# Antibody design against a Nocardia response regulator

The target is a response regulator transcription factor from Nocardia.

Target sequence: MTTVSFATHSNHSATLTRRERGIVALAAQGMSNRDIAERLFISIRTVENHLQRSYHKLGIHSRHELCDAAERMRAAV

Starting Fv, with heavy (H:) and light (L:) chains each numbered sequentially: VH: EVQLQQSGAELVRPGASVKLSCKASGYSLTDLIIHWVKQTPVHGLEWIGAIDADEGRTVYNQKFKGKATLTADISSTTAYMELRSLTSEDSAVYFCISTDWTFTADYWGQGTTLTVSS VL: DIVMTQSPSSLAVSAGEKVTLSCKSSQSLSSSNGIIFFLAWYQQKPGLSPTLLIYWASNRASGVPDRFTGSGSGTDFTLTITSVQAEDLAVYYCKQHSKLPTFGGGTKLEIK

Co-folded model of the target and the binder:
């Protein structure tokens, strides 16, 4: 009796996981994937995977677009 | 907010091992990176290592490789540190710490006092 | 390992005075683009766990009074406490997380 509802809506910080939000925020501050990986004690590939998932959820295609997307996340808070 | 509850004080003999626990509440352990720190009057604060329970990845300060082993049990939301081959040099207060993913906040357990007495 | 050197090792001041604590690192703590410095300050009151005061060299953690100010860049960092209060009695530590974390030796602050 739990109903799963599928809704199509624009990507927001609310749909990012806690890990994804943190990594996006660090990337938006201009940290390289290596900087992020070293500080979080995870692999560079893991950082890349989280960022790619985040790009998809945010409706962007590259790191270059990330600053504007991060501003939208902060404003939504 | 994360709260970390550490196991109680331990009094152990040299040569033994001890396993200290750190139970998290408020979050799944897979949302956290758990760090461990040793504090003594002589050396101050020393970082021991960290564990990411989601990937099962551990990173150690070289000084503590072979001394400390970090593990996590996701189902009980508890991180562990085992210290082996104890000597009086291992007497200290040990903290577990959860840091957020941006390093803008962290939360410290209350500390566990370990006394190794011959 | 990055060595963190704090000075002074201890000091005692009267309430209301301004204090400046120094933390120097053996290597730059700058991010690759130069904007972030991976330096934090912690306060440890007697008998308690440390608490985060300052992150990324100059940002106050939530709930930290305005009298605490972090500054500096590269390898030289400062924690300033304007108008020290009795409850500021503590040991203050800096910590870097540019590489594997290391802490400074601490500065013990006493209030006369």
């Amino acid at each position: 009796m739990t109903t799963v509802s599928f809704a199509t809506h624009s990507n927001h910080s609310a749909t990012l996981t806690r890990r994804e939000r943190g990594i996006v925020a660090l990337a938006a501050q201009g940290m390289s994937n290596r900087d992020i990986a070293e500080r979080l004690f995870i692999s560079i590939r893991t950082v890349e995977n989280h960022l790619q998932r985040s790009y998809h959820k945010l409706g962007i295609h590259s790191r270059h677009e990330l600053c504007d997307a991060a501003e939208r996340m902060r404003a939504a808070v | 907010e994360v709260q970390l509850q550490q196991s109680g004080a331990e009094l152990v003999r040299p040569g033994a091992s001890v396993k200290l626990s750190c139970k998290a509440s408020g979050y799944s352990l897979t949302d956290l990176i758990i760090h461990w720190v040793k504090q003594t009057p002589v050396h101050g604060l020393e970082w021991i290592g960290a564990i990411d329970a989601d990937e099962g990845r551990t990173v150690y300060n070289q000084k503590f490789k072979g001394k400390a082993t970090l593990t996590a049990d996701i189902s009980s939301t508890t991180a562990y540190m085992e210290l082996r081959s104890l000597t009086s040099e291992d007497s200290a207060v040990y903290f577990c710490i959860s840091t957020d993913w941006t390093f803008t906040a962290d939360y410290w357990g209350q500390g566990t006092t370990l006394t190794v007495s011959s | 390992d990055i060595v963190m050197t704090q000075s002074p090792s201890s000091l005692a001041v009267s309430a209301g005075e301004k204090v400046t604590l120094s933390c120097k690192s053996s290597q730059s703590l700058s991010s690759s683009n130069g904007i972030i410095f991976f330096l934090a300050w912690y306060q440890q009151k007697p008998g308690l766990s440390p608490t985060l005061l300052i992150y990324w060299a100059s940002n106050r953690a939530s709930g930290v009074p305005d009298r605490f100010t972090g500054s500096g860049s590269g390898t030289d960092f400062t924690l300033t406490i304007t108008s020290v209060q009795a409850e500021d009695l503590a040991v203050y530590y800096c910590k870097q997380h540019s590489k594997l974390p290391t802490f400074g030796g601490g500065t013990k602050l006493e209030i006369k």

Every structure here is modelled, and every verdict on binding comes from a prediction of interface quality, not from an experiment.

## The heavy-chain loops near target Arg19

The first candidate combines H:tyrosine 27 to phenylalanine, H:threonine 30 to leucine, H:aspartate 52 to glutamate and H:arginine 57 to lysine. It ranks level with the starting design, which remains the baseline. H:Glu52 preserves the salt bridge to target Arg19, while H:Phe27 and H:Lys57 give up hydrogen bonds to Arg18 and the Phe41 backbone (unprefixed residues are the target's).

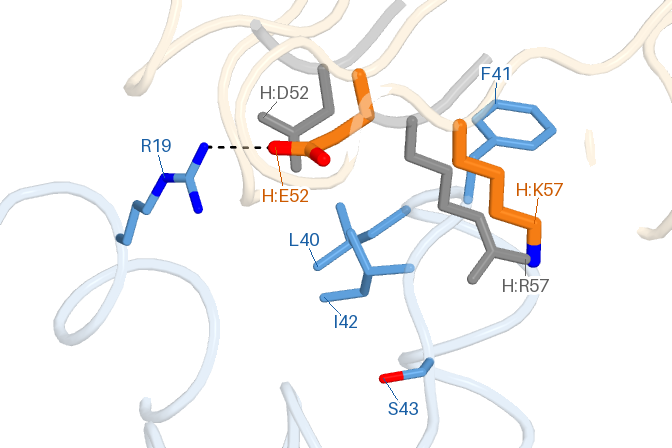
H:Asp52 to Glu and H:Arg57 to Lys near Arg19, Phe41 and Ile42, with old side chains gray, new ones orange and target residues blue. Here and below, any dashes link polar atoms that lie close in one sampled model; only those that persist from model to model count as bonds in the text.

Alone, H:aspartate 52 to serine is computed to be favorable and becomes the baseline. This CDR-H2 position loses its salt bridge and only grazes Leu40, Phe41 and Ile42, but H:Asp31 now pairs with Arg18 and Arg19. A neutral residue may better suit this greasy patch, with the arginines served from elsewhere.

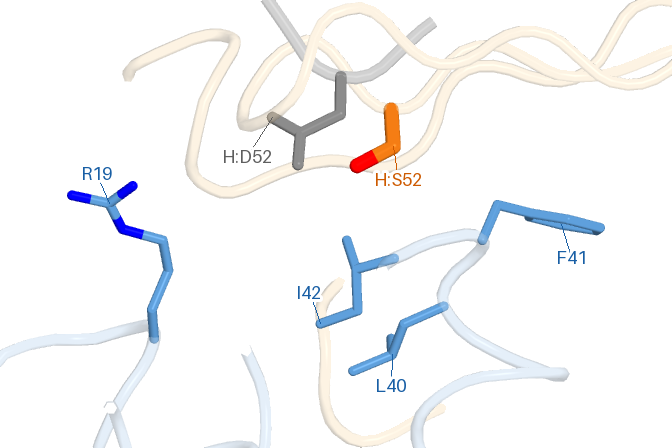
H:Asp52 to Ser beside Arg19, Leu40, Phe41 and Ile42.

## CDR-H1 and CDR-L1

Pairing H:glycine 26 to glutamine with L:serine 32 to leucine ranks lower. H:26 hardly touches the target either way. L:Ser32, however, hydrogen-bonds to target Ser32 and Asp35, and leucine loses those bonds, which is the likelier cost.

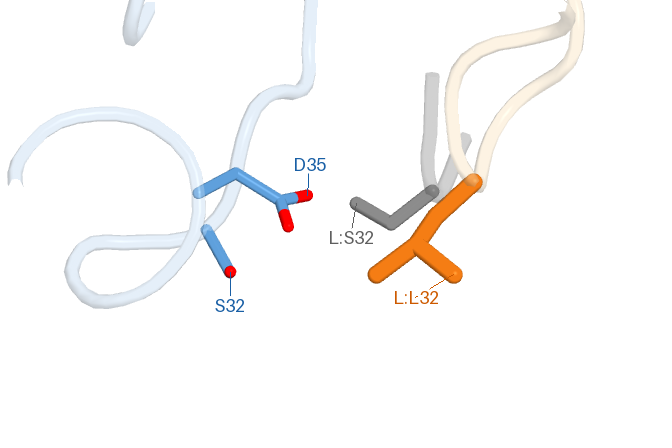
L:Ser32 to Leu near target Ser32 and Asp35, with the old binder laid onto the new pose.

The next candidate carries H:aspartate 31 to arginine, H:aspartate 54 to glutamate, L:serine 31 to tyrosine and L:asparagine 33 to threonine, and is computed to be unfavorable. H:Arg31 replaces salt bridges with a positive charge near Arg19, a plausible source of repulsion. The pose shifts, H:Glu54 has no stable contact, and L:Thr33 drops the bond to the Gly30 backbone. New contacts from L:Tyr31 to Gln29, Met31 and Asp35 evidently do not compensate.

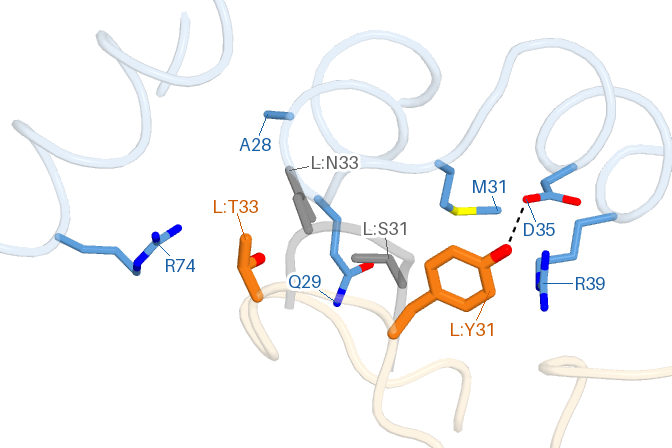
L:Ser31 to Tyr and L:Asn33 to Thr near Gln29, Met31 and Asp35, with the old binder laid onto the new pose.

## The hydrophobic center and its neighbors

Mutating H:tryptophan 101 to tyrosine leaves the ranking essentially unchanged, so the baseline stands. The smaller CDR-H3 ring still lies against Arg19, Ile23 and Leu40, and trades Ile42 and His50 for Gly22. Either aromatic seems adequate in this setting.

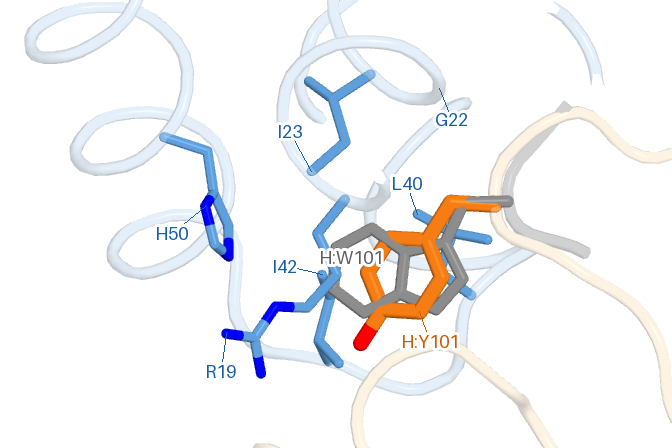
H:Trp101 to Tyr among Arg19, Gly22, Ile23, Leu40, Ile42 and His50.

Together, H:threonine 30 to serine, H:arginine 57 to leucine, L:histidine 97 to valine and L:serine 98 to aspartate rank lower. L:Asp98 gains a salt bridge to Arg39 and H:Ser30 a backbone bond to Arg19, but L:Val97 loses its backbone bond to Arg39. H:Leu57 gives up both Phe41 contact and a bond to the Ile42 backbone. The losses may outweigh the gains, though no mutation is isolated.

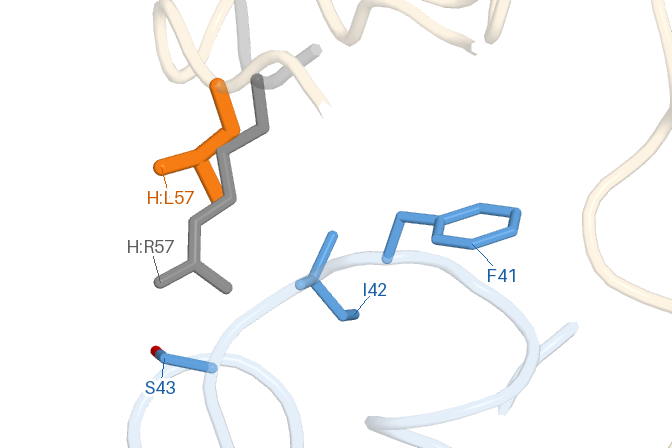
H:Arg57 to Leu beside Phe41, Ile42 and Ser43.

A candidate with H:phenylalanine 103 to tryptophan and L:serine 32 to threonine is computed to be unfavorable. Both keep their partners: Leu26, Arg39 and Leu40 for the ring, target Ser32 and Asp35 for the hydroxyl. Elsewhere, H:Asp31 loses its salt bridge to Arg19. Extra bulk may disturb the fit, but the direct contacts do not explain the result.

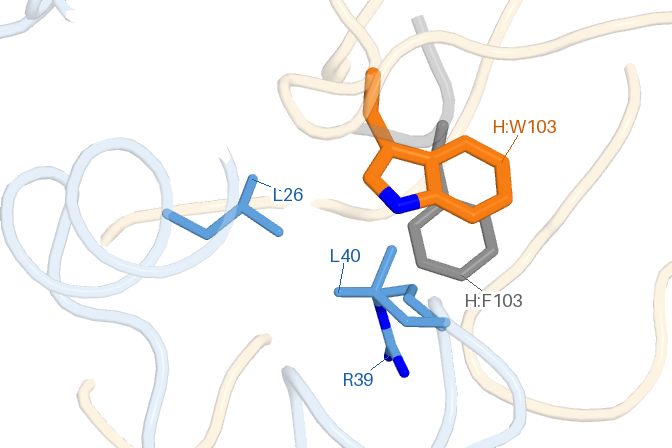
H:Phe103 to Trp against Leu26, Arg39 and Leu40.

Combining H:isoleucine 33 to leucine, H:aspartate 54 to glutamate, H:tryptophan 101 to tyrosine and H:threonine 102 to serine ranks higher, and all are carried forward. H:Leu33 keeps contact with Leu40 and Phe41, while H:Tyr101 and H:Ser102 settle against Gly22, where the missing side chain allows a close approach. The longer H:Glu54 holds the Arg19 salt bridge and adds a hydrogen bond to His50. Credit cannot be divided: the tyrosine alone was neutral, and the glutamate also appeared in a lower-ranked candidate.

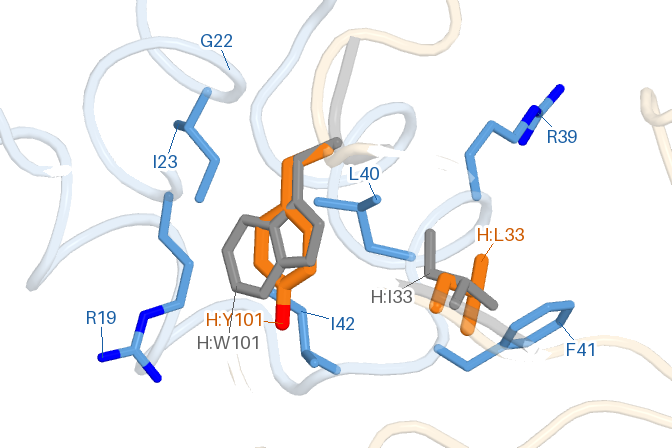
H:Trp101 to Tyr and H:Ile33 to Leu near Arg19, Gly22, Ile23, Leu40 and Phe41.

## Around the Phe41–Ser43 loop

With H:glutamate 55 to alanine, the ranking holds steady and the baseline is kept. The glutamate rests on Ile42 and hydrogen-bonds to Ser43 and Thr46, whereas alanine only brushes the loop. Those bonds apparently bring little net benefit, perhaps because water serves these polar groups equally well.

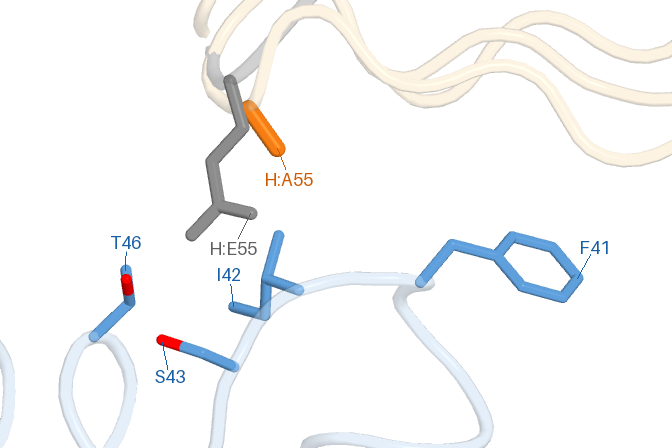
H:Glu55 to Ala near Phe41, Ile42, Ser43 and Thr46.

At the same position, H:glutamate 55 to threonine is computed to be unfavorable. The same bonds vanish, but alanine shows that their loss is tolerable. Threonine's branched shape might suit the CDR-H2 loop poorly; the contacts leave this unresolved.

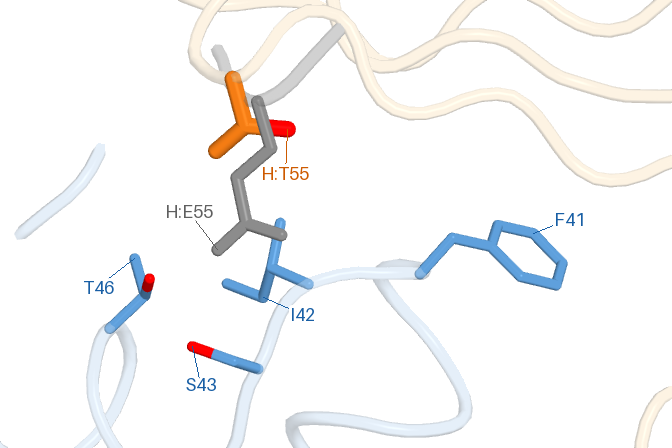
H:Glu55 to Thr near Phe41, Ile42, Ser43 and Thr46.

Changing H:aspartate 31 to asparagine and H:leucine 33 to histidine gives a lower rank. H:Asn31 offers Arg19 a hydrogen bond in place of the salt bridges to both arginines. H:His33 bonds to the Leu40 backbone but puts a polar ring against Leu40 and Phe41. Either the lost charge or the added polarity could be responsible.

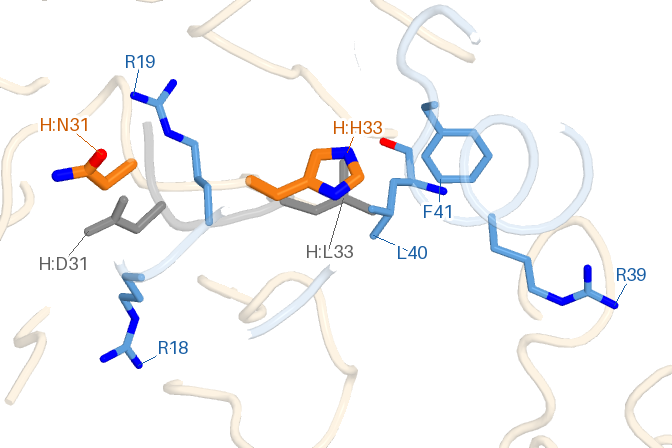
H:Leu33 to His and H:Asp31 to Asn near Arg18, Arg19, Leu40 and Phe41.

The combination of H:tyrosine 27 to threonine, H:threonine 30 to glutamate, H:glutamate 54 to tyrosine and H:glutamate 55 to alanine is computed to be unfavorable. H:Tyr54 still touches Arg19 and His50 but forms neither the salt bridge nor the hydrogen bond, and H:Thr27 largely lets go of Arg18. H:Glu30 keeps the backbone bond to Arg19. Since H:Ala55 alone was neutral, these other losses are the likelier causes.

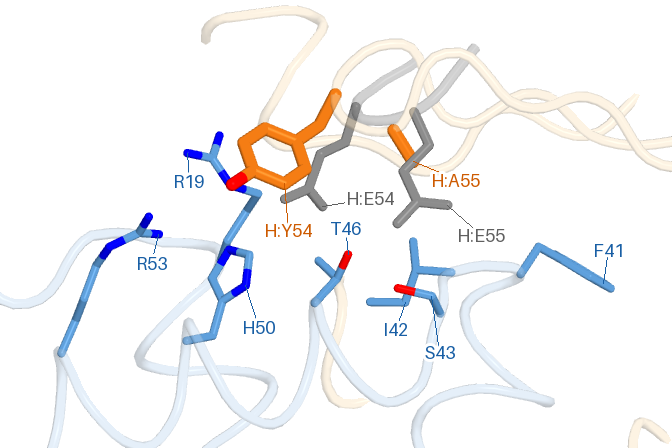
H:Glu54 to Tyr and H:Glu55 to Ala near Arg19, Ile42, Ser43, Thr46 and His50.

## Along Arg18, Gly22 and Leu40

The single mutation H:leucine 32 to methionine ranks higher and joins the baseline. Leucine has no lasting target contact, while the flexible methionine just reaches Arg18. Across the interface, L:Leu100 now meets Phe41. Such modest changes suggest an indirect adjustment of fit, without fully explaining the gain.

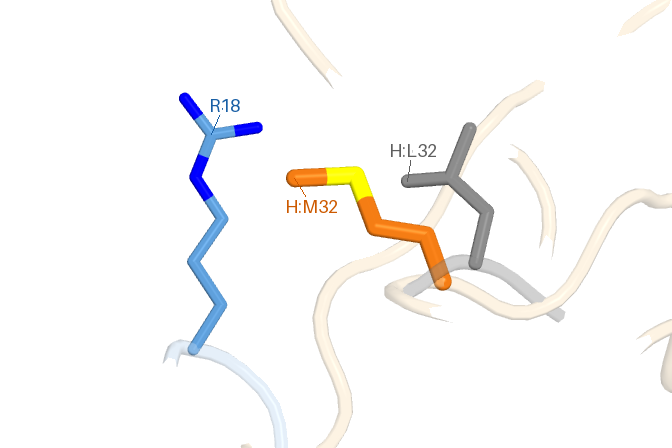
H:Leu32 to Met beside Arg18.

Introducing H:serine 52 to asparagine with H:threonine 104 to serine is computed to be favorable, and both are kept. H:Asn52 hydrogen-bonds to the Leu40 backbone and leans on Ile42, although H:Leu33 loses touch with Leu40. Unlike the original aspartate, the amide is uncharged and can donate a hydrogen bond. H:104 has no consistent target contact, so asparagine is the likelier, though unproven, contributor.

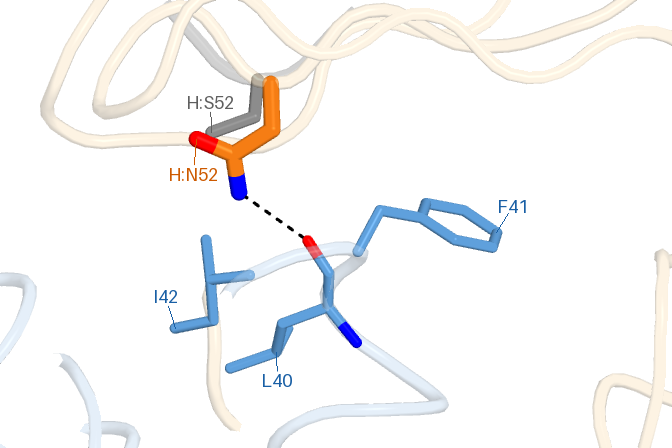
H:Ser52 to Asn beside Leu40, Phe41 and Ile42.

Reverting H:tyrosine 101 to tryptophan ranks lower. The larger ring regains Ile42, but both it and H:Ser102 lose contact with Gly22, and H:Arg57 leaves Phe41. Because the two aromatics tied earlier, the preference for tyrosine probably depends on the neighbors introduced since.

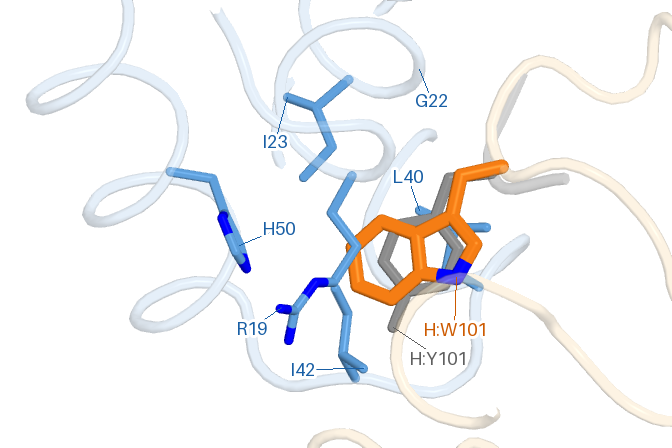
H:Tyr101 to Trp among Arg19, Gly22, Ile23, Leu40, Ile42 and His50.

## The whole interface

The best design carries H:Met32, H:Leu33, H:Asn52, H:Glu54, H:Tyr101, H:Ser102 and H:Ser104 with the original light chain. It ranks far higher than the start, and its interface is predicted with confidence.

Its sequence is: VH: EVQLQQSGAELVRPGASVKLSCKASGYSLTDMLIHWVKQTPVHGLEWIGAINAEEGRTVYNQKFKGKATLTADISSTTAYMELRSLTSEDSAVYFCISTDYSFSADYWGQGTTLTVSS VL: DIVMTQSPSSLAVSAGEKVTLSCKSSQSLSSSNGIIFFLAWYQQKPGLSPTLLIYWASNRASGVPDRFTGSGSGTDFTLTITSVQAEDLAVYYCKQHSKLPTFGGGTKLEIK

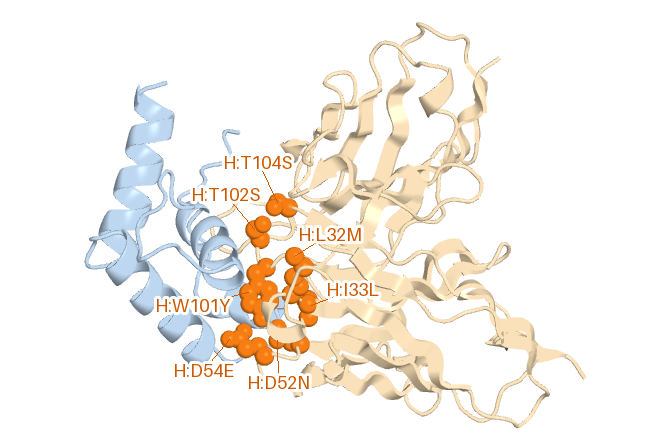
The final complex, with the target pale blue, the binder pale orange and side chains that differ from the start as orange spheres.

The predictions favor acids at H:31 and H:54 facing Arg18 and Arg19, and a neutral polar residue at H:52 beside Leu40 and Ile42. The hydrophobic center is covered by H:Tyr101 over Gly22, Ile23 and Leu40, and H:Phe103 over Leu26, Arg39 and Leu40. Phe41 is surrounded by H:Leu33, H:Ala50, H:Arg57, H:Val59 and L:Leu100. At the edges, the predictions favor methionine at H:32 near Arg18 and retaining L:Ser32 against Asp35.

Tryptophan at H:101 in this background and threonine at H:55 are computed to be unfavorable on their own. Evidence from combined mutations also argues against losing the negative charge at H:31 or H:54, placing histidine at H:33, and adding bulk at H:103 or L:32.